The target was a DUF3221 domain-containing protein from Eubacteriales, possibly a single domain of it: MDYIIEHEPSITGIVEKVEENFIMIYINTEGYPNGASCKVSLDVENDDSYTDVSVGDEVVVYYNGEIAESAPLQINTVYGITLKTPANRDIE

The starting binder was a 124-residue nanobody: QVQLVESGGGSVQAGGSLRLSCAASGSLSDFNSLAWFRQAPGKGREGVAVIARSPTYFDAVKGRFTISQDNAKNTLYLQMNSLKPEDTAMYYCAAAEVVILYAPRRLELFMDYWGQGTQVTVSS

Predicted structure:
């Protein structure tokens, strides 16, 4: 089976802050590490990337499965971010 | 289920323009991300442009290509201007149910439906 995205680790969180090269999320994935803030790195040098994330969005972060245990937590290798629930639930 | 069909490909001289169309058998507004990809001979398939919340372009085509959607015609477009021989490729439209907010290397793995492609050839 070659559905890499279906098998890659992911976490869900609410976006707290958006910066040029990272976002901060409050993790709300059931189980560990639920309830923690996490810095999620973005690779902006290659694609001039279409990071279209807003504060308050609930997002799913797909990554390599490694979370650096610092304060805040860090995810340094991100494959993609998708929207689960938009901020304010009113979209388009 | 949903079928995507590209058209508008062809041969053009460098510096010329083409507009690609992608028609859907269902409503394009049912998808939350729409994209164009391309594959040149001997290379992997790469992203060109994406509409999710807003249009976004990969570096190779910024300023030259424009992605757009016409809901009245249920059609996705790619306007290609200032074409270069390096733009020679098979071009594909694709659609996804999810809103893709960031996908620097794995964009194609989020797509649910693909067209069969339309060839663009740019001669020098």
């Amino acid at each position: 089976m070659d559905y890499i995205i279906e098998h890659e680790p992911s976490i869900t969180g609410i976006v707290e802050k958006v910066e040029e090269n990272f976002i901060m999320i409050y993790i709300n994935t059931e189980g560990y590490p639920n309830g923690a803030s996490c810095k999620v790195s973005l690779d902006v040098e290659n694609d001039d990337s279409y990071t279209d994330v807003s504060v308050g969005d609930e997002v799913v972060v797909y990554y390599n499965g490694e979370i650096a245990e610092s304060a805040p937590l860090q995810i340094n290798t991100v494959y993609g971010i998708t929207l689960k629930t938009p901020a304010n639930r009113d979209i388009e | 289920q949903v079928q995507l069909v590209e058209s508008g490909g062809g041969s053009v001289q460098a510096g010329g323009s083409l507009r690609l169309s992608c028609a859907a058998s269902g409503s394009l507004s049912d998808f939350n991300s729409l994209a164009w990809f391309r594959q040149a001979p001997g290379k992997g398939r790469e992203g060109v442009a994406v509409i999710a919340r807003s249009p976004t372009y990969f570096d190779a085509v910024k300023g030259r290509f424009t992605i757009s959607q016409d809901n009245a015609k249920n059609t996705l477009y790619l306007q290609m201007n200032s074409l270069k021989p390096e733009d020679t490729a098979m071009y594909y439209c694709a659609a996804a149910e999810v809103v893709i907010l960031y996908a620097p290397r794995r964009l194609e793995l989020f797509m649910d439906y693909w067209g069969q492609g339309t060839q663009v050839t740019v001669s020098s």

Residues are numbered sequentially along each chain, not by an antibody scheme. The site combined an acidic target loop (Asp43 to Asp52), a strand (Tyr79 to Leu83) and the N-terminal region around Ile4 and Ile5. The binder's CDR2 faced the loop, while its CDR3 ran along the strand and reached the N-terminal region. All structures and binding effects here were computed rather than measured, and may be mistaken. Each step was compared with the parent, the best design up to that point.

The first step changed aspartate 59 to tyrosine and tyrosine 102 to isoleucine. Binder Asp59 had sat near the like charge of target Asp48. Binder Tyr102 had packed against target Leu42, Thr51, Val78 and Ile81 and hydrogen-bonded to the Asp43 backbone. The pair left the predicted binder about as sticky as before and was not kept. Ile102 retained a backbone bond to target Ile81 but lost the Asp43 bond, a cost that relief of repulsion at 59 may have offset.

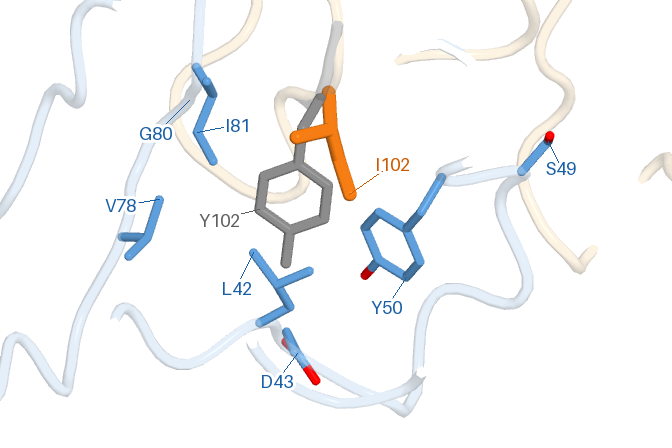
Tyrosine 102 to isoleucine near target Leu42, Asp43 and Ile81, with the old side chain gray, the new one orange and target residues blue. The close-ups each come from a single predicted structure, whose polar contacts are dashed; the text follows the consensus of the predictions, so the two can differ.

Step two changed aspartate 59 to glutamate, valine 99 to threonine, leucine 101 to glutamate and tyrosine 102 to lysine. Binder Val99 had lain against target Leu83, and Leu101 against target Asp52, Val53 and Ile81 to Leu83. Calculations indicated that the set disfavored complex formation. Glu101 brought negative charge close to target Asp52 and Asp57, while Lys102 lost most of the tyrosine's packing. Either could account for the decline.

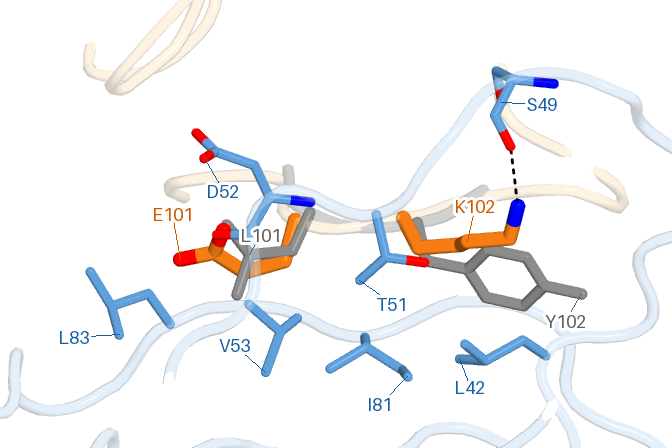
Leucine 101 to glutamate and tyrosine 102 to lysine, near target Leu42, Asp52 and Ile81.

Step three changed arginine 105 to glycine in CDR3, where the arginine had formed a salt bridge with target Asp43. Predicted affinity rose above the baseline, and this design became the parent. Gly105 made no steady target contact, so the contacts did not explain the gain. Perhaps glycine let the loop adopt a more comfortable backbone shape.

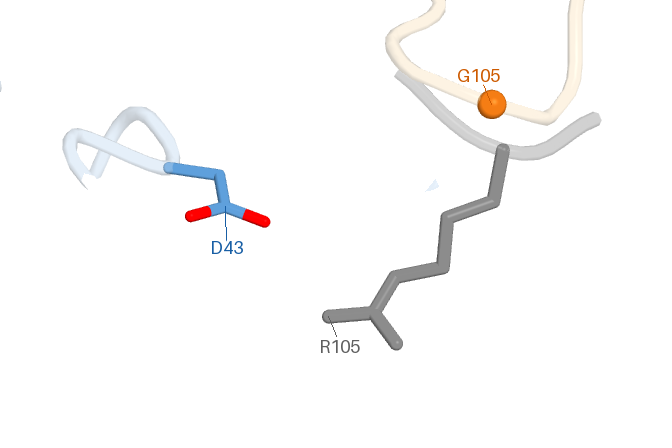
Arginine 105 to glycine, beside target Asp43.

Step four changed arginine 53 to asparagine and arginine 106 to valine. Binder Arg53 had bonded to the target's Asp52 backbone and formed a salt bridge with Asp57, while Arg106 had rested on target Tyr79. The modelled binder became far less sticky. Asn53 still bonded to target Asp52 but lost the bridge, and Val106 touched target Ile4 instead. Losing positive charge beside an acidic surface probably hurt, although neither substitution was tried alone.

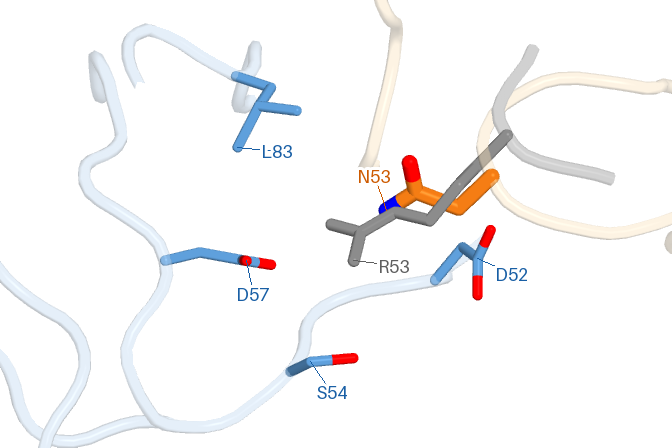
Arginine 53 to asparagine, near target Asp52, Ser54 and Asp57.

Step five changed leucine 107 to methionine and leucine 109 to isoleucine. These leucines had touched target Tyr50 and Ile4, respectively, and Leu109 had also made a backbone bond with target Tyr3. The pair was computed to disfavor the complex. Both new side chains kept their packing partners, but the backbone bond disappeared, suggesting a small, costly shift in the main chain.

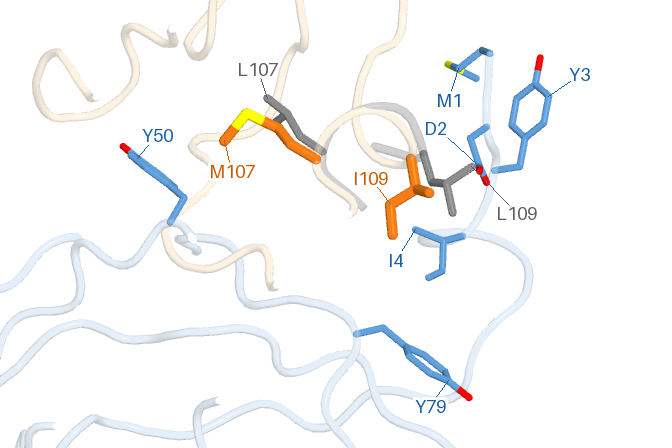
Leucine 107 to methionine and leucine 109 to isoleucine, with target Tyr3, Ile4 and Tyr50.

Step six changed valine 99 to glutamate, alanine 103 to serine, leucine 109 to serine and methionine 111 to phenylalanine. Binder Val99 and Leu109 had packed on target Leu83 and Ile4, whereas Ala103 and Met111 had only grazed the target. Expected affinity fell below the parent's. Ser103 gained a backbone bond with target Tyr50, but Ser109 lost the one with Tyr3, and Glu99 put a charge against hydrophobic Leu83. The losses presumably outweighed the gain.

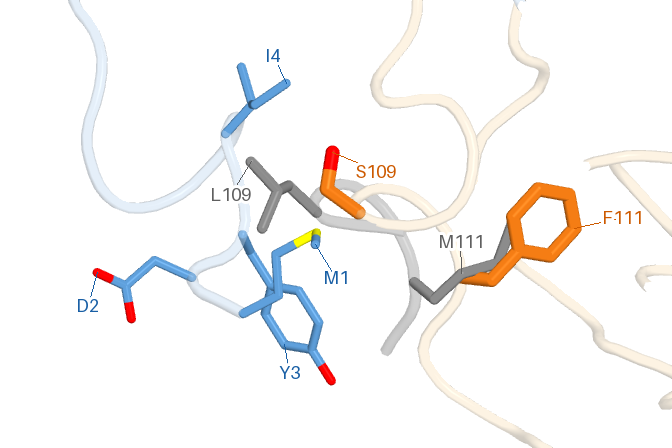
Leucine 109 to serine and methionine 111 to phenylalanine, beside target Met1 to Ile4.

Step seven changed tyrosine 102 to phenylalanine, removing only the hydroxyl from the binder residue that bonded to the target's Asp43 backbone. This made the binder less sticky in the prediction. Phe102 still packed on target Leu42, Val78 and Ile81, but lost the Asp43 bond and its contacts with Thr51 and Gly80. The hydroxyl probably helped hold the ring in place.

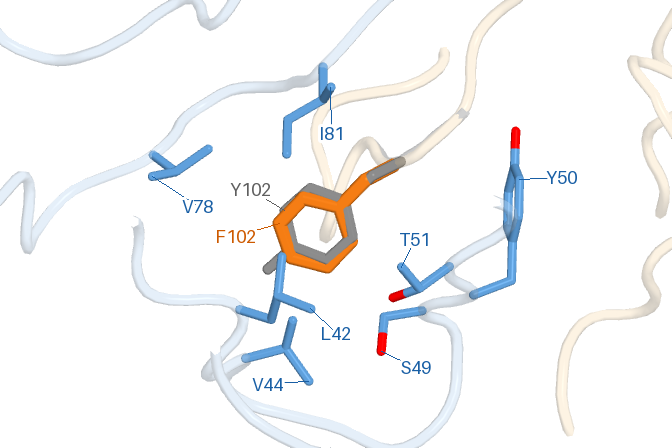
Tyrosine 102 to phenylalanine, among target Leu42, Thr51, Val78 and Ile81.

Step eight changed threonine 56 to tyrosine in CDR2 and valine 99 to methionine in CDR3. The old residues had touched target Tyr50 and Leu83, respectively. Calculations indicated that the pair favored complex formation, and both were carried forward. Tyr56 kept the packing and added a hydrogen bond to the target's Asp47 backbone, while Met99 preserved valine's packing and backbone bond. The new bond or a closer fit of methionine could have helped.

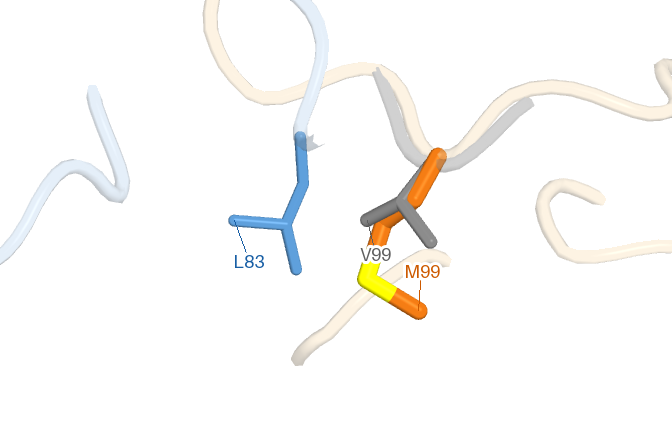
Valine 99 to methionine, against target Leu83.

Step nine changed tyrosine 56 to threonine and tyrosine 102 to phenylalanine. The two tyrosines had bonded to the backbones of target Asp47 and Asp43, respectively. Against the new baseline, predicted affinity dropped. Both bonds vanished, though most packing survived. Since phenylalanine had already been unfavorable alone, this did not isolate the value of binder Tyr56.

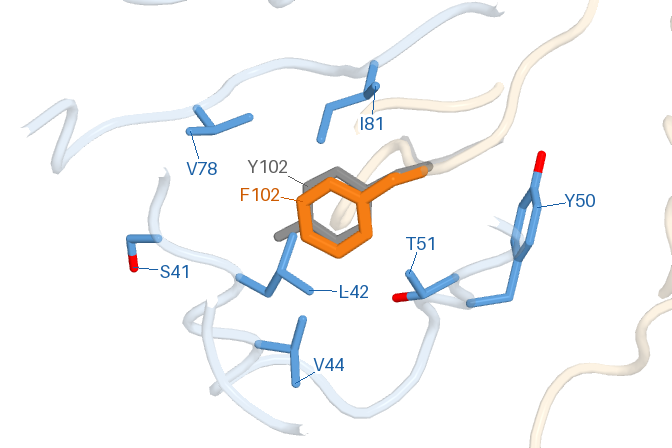
Tyrosine 102 to phenylalanine, near target Leu42, Tyr50 and Val78.

Step ten changed phenylalanine 58 to alanine, arginine 106 to histidine, leucine 109 to threonine and aspartate 112 to alanine. In that order, the old residues had contacted target Asp48, Tyr79, Ile4 and the like-charged Asp2. The modelled binder grew stickier and became the parent. Ala58 still touched target Asp48, His106 added target Met1 and Ile4, and Thr109 added Met1 while keeping a backbone bond with Ile4. Ala112 removed the repulsion, and binder Tyr56 now bonded to target Asp52. Better N-terminal packing and less negative charge were plausible causes, but could not be separated.

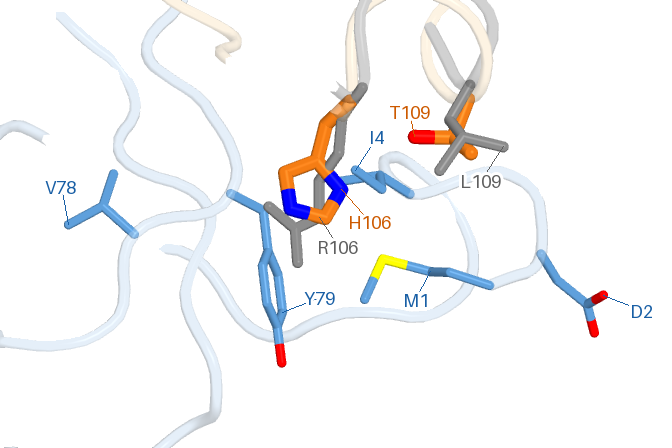
Arginine 106 to histidine and leucine 109 to threonine, with target Met1, Ile4 and Tyr79.

Step eleven changed aspartate 59 to isoleucine and tyrosine 102 to proline. Binder Asp59 had lain near target Asp47 and Asp48, with a backbone bond to the latter, and Tyr102 had paired its backbone with target Ile81. The combination was calculated to disfavor the complex strongly. The binder shifted, Ile59 lost its bond, and Pro102 moved to target Tyr50 and Asp52. Proline lacks an amide hydrogen, which likely explained the broken strand pairing.

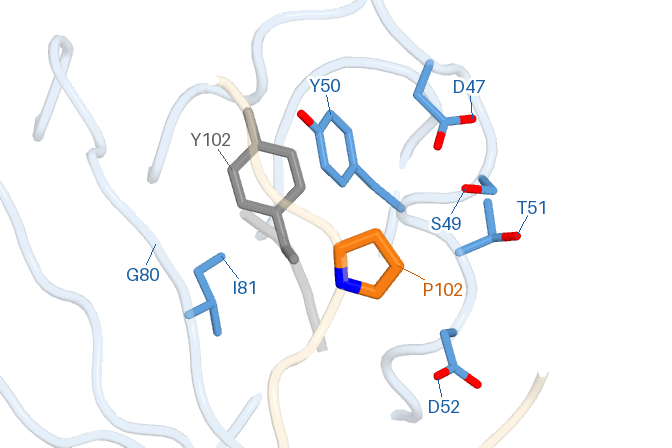
Tyrosine 102 to proline, near target Tyr50, Asp52 and Ile81.

Step twelve changed tyrosine 56 to leucine and tyrosine 102 to isoleucine, replacing the rings that bonded to target Asp52 and Asp43, respectively. Expected affinity fell far below the parent's. Both bonds went, as did binder Arg53's salt bridge to target Asp52. Ile102 had been tolerated in step one, so the damage may have depended on Leu56 or on the altered parent.

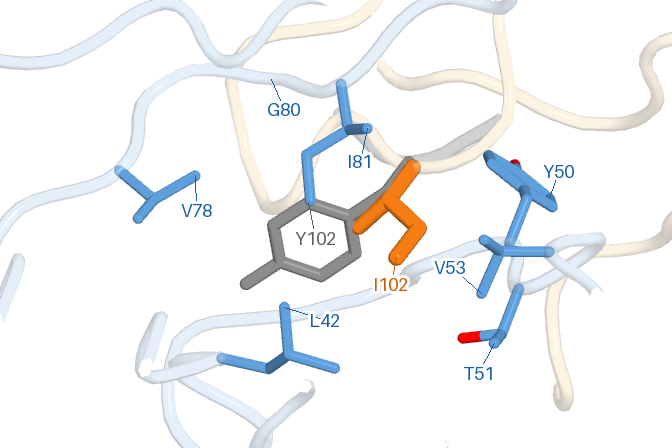
Tyrosine 102 to isoleucine, among target Leu42, Thr51 and Ile81.

Step thirteen changed tyrosine 56 to tryptophan, methionine 99 to phenylalanine, tyrosine 102 to glycine and threonine 109 to glutamine. The old residues' partners had included target Asp52, Leu83, Leu42 and Ile4, respectively. The predicted binder was less sticky. Phe99 and Gln109 preserved their predecessors' contacts, but Trp56 left target Tyr50 and Asp52 for Asp48, and Gly102 kept only its backbone bond. Losing both tyrosines was the likeliest cause.

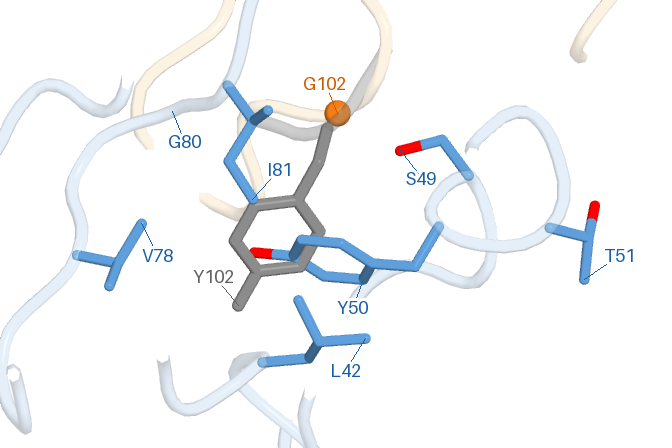
Tyrosine 102 to glycine, near target Leu42, Val78 and Ile81.

Step fourteen changed alanine 103 to valine and phenylalanine 110 to tyrosine. Binder Ala103 had hardly met the target, while Phe110 had nestled among target Ile4, Ile5, Tyr62, Gly80 and Thr82. Calculations indicated a large loss in complex formation. Val103 and Tyr110 gained bonds to the backbones of target Tyr50 and Gly80, yet Tyr110 left target Tyr62 and binder Tyr56 left target Asp52. The added bulk may have disturbed a close fit.

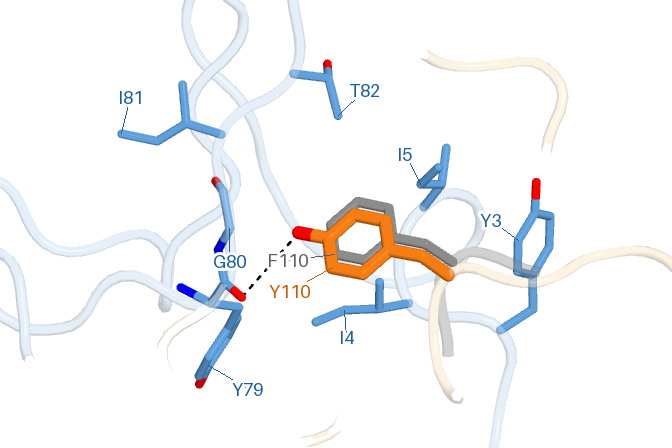
Phenylalanine 110 to tyrosine, with target Ile4, Ile5, Gly80 and Thr82.

Step fifteen changed methionine 99 to leucine, where methionine had packed and backbone-bonded with target Leu83. Predicted affinity stayed near the baseline, and the parent was retained. Leu99 reproduced both contacts, suggesting that either hydrophobic side chain suited this spot.

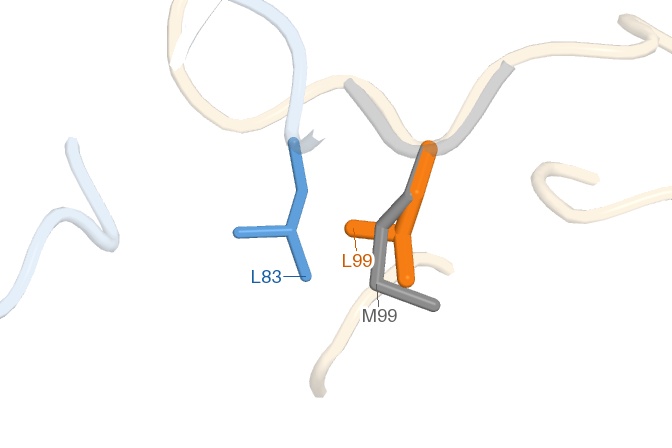
Methionine 99 to leucine, against target Leu83.

Step sixteen changed leucine 101 to valine. The leucine had packed on target Asp52, Val53, Thr82 and Leu83, with backbone bonds to Asp52 and Ile81. The modelled binder was about equally sticky, and the parent stood. Val101 kept both bonds and traded target Leu83 for Ile81, so a smaller hydrophobic residue apparently sufficed.

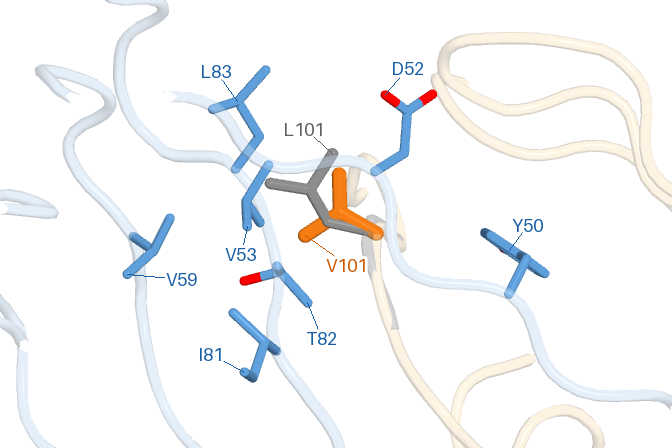
Leucine 101 to valine, among target Asp52, Val53, Ile81 and Thr82.

The best design came from step ten, had a confidently modelled interface and was predicted to bind far better than the start. It carried Tyr56, Ala58, Met99, Gly105, His106, Thr109 and Ala112: QVQLVESGGGSVQAGGSLRLSCAASGSLSDFNSLAWFRQAPGKGREGVAVIARSPYYADAVKGRFTISQDNAKNTLYLQMNSLKPEDTAMYYCAAAEVMILYAPGHLETFMAYWGQGTQVTVSS

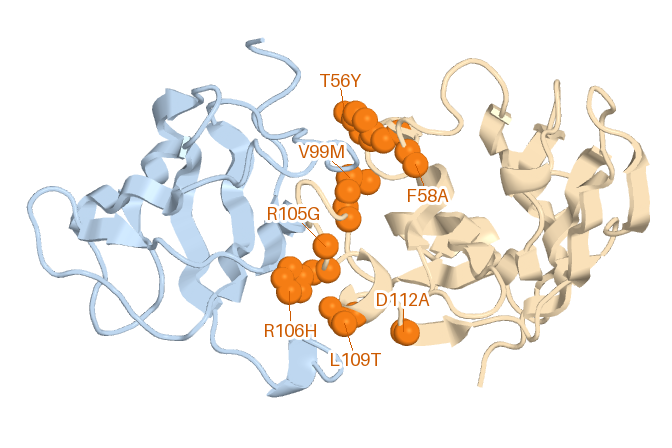
The final complex, with the target pale blue, the binder pale orange and side chains that differ from the start as orange spheres.

The predictions favored a CDR3 whose backbone paired with target Ile81 and Leu83, with hydrophobic side chains at binder positions 99 and 101, where size had some latitude. The clearest side-chain preference was for tyrosine over phenylalanine at binder position 102, combining packing with a bond to target Asp43. Glycine beat arginine at 105, despite the lost salt bridge.

With less certainty, because substitutions came together, they favored binder Arg53 and Tyr56 against the target's acidic surface, and His106, Thr109 and Phe110 against its N-terminal region. They argued against proline in the paired strand, acidic residues at 99 or 101, and extra bulk at 103 and 110 together, even when it brought new hydrogen bonds.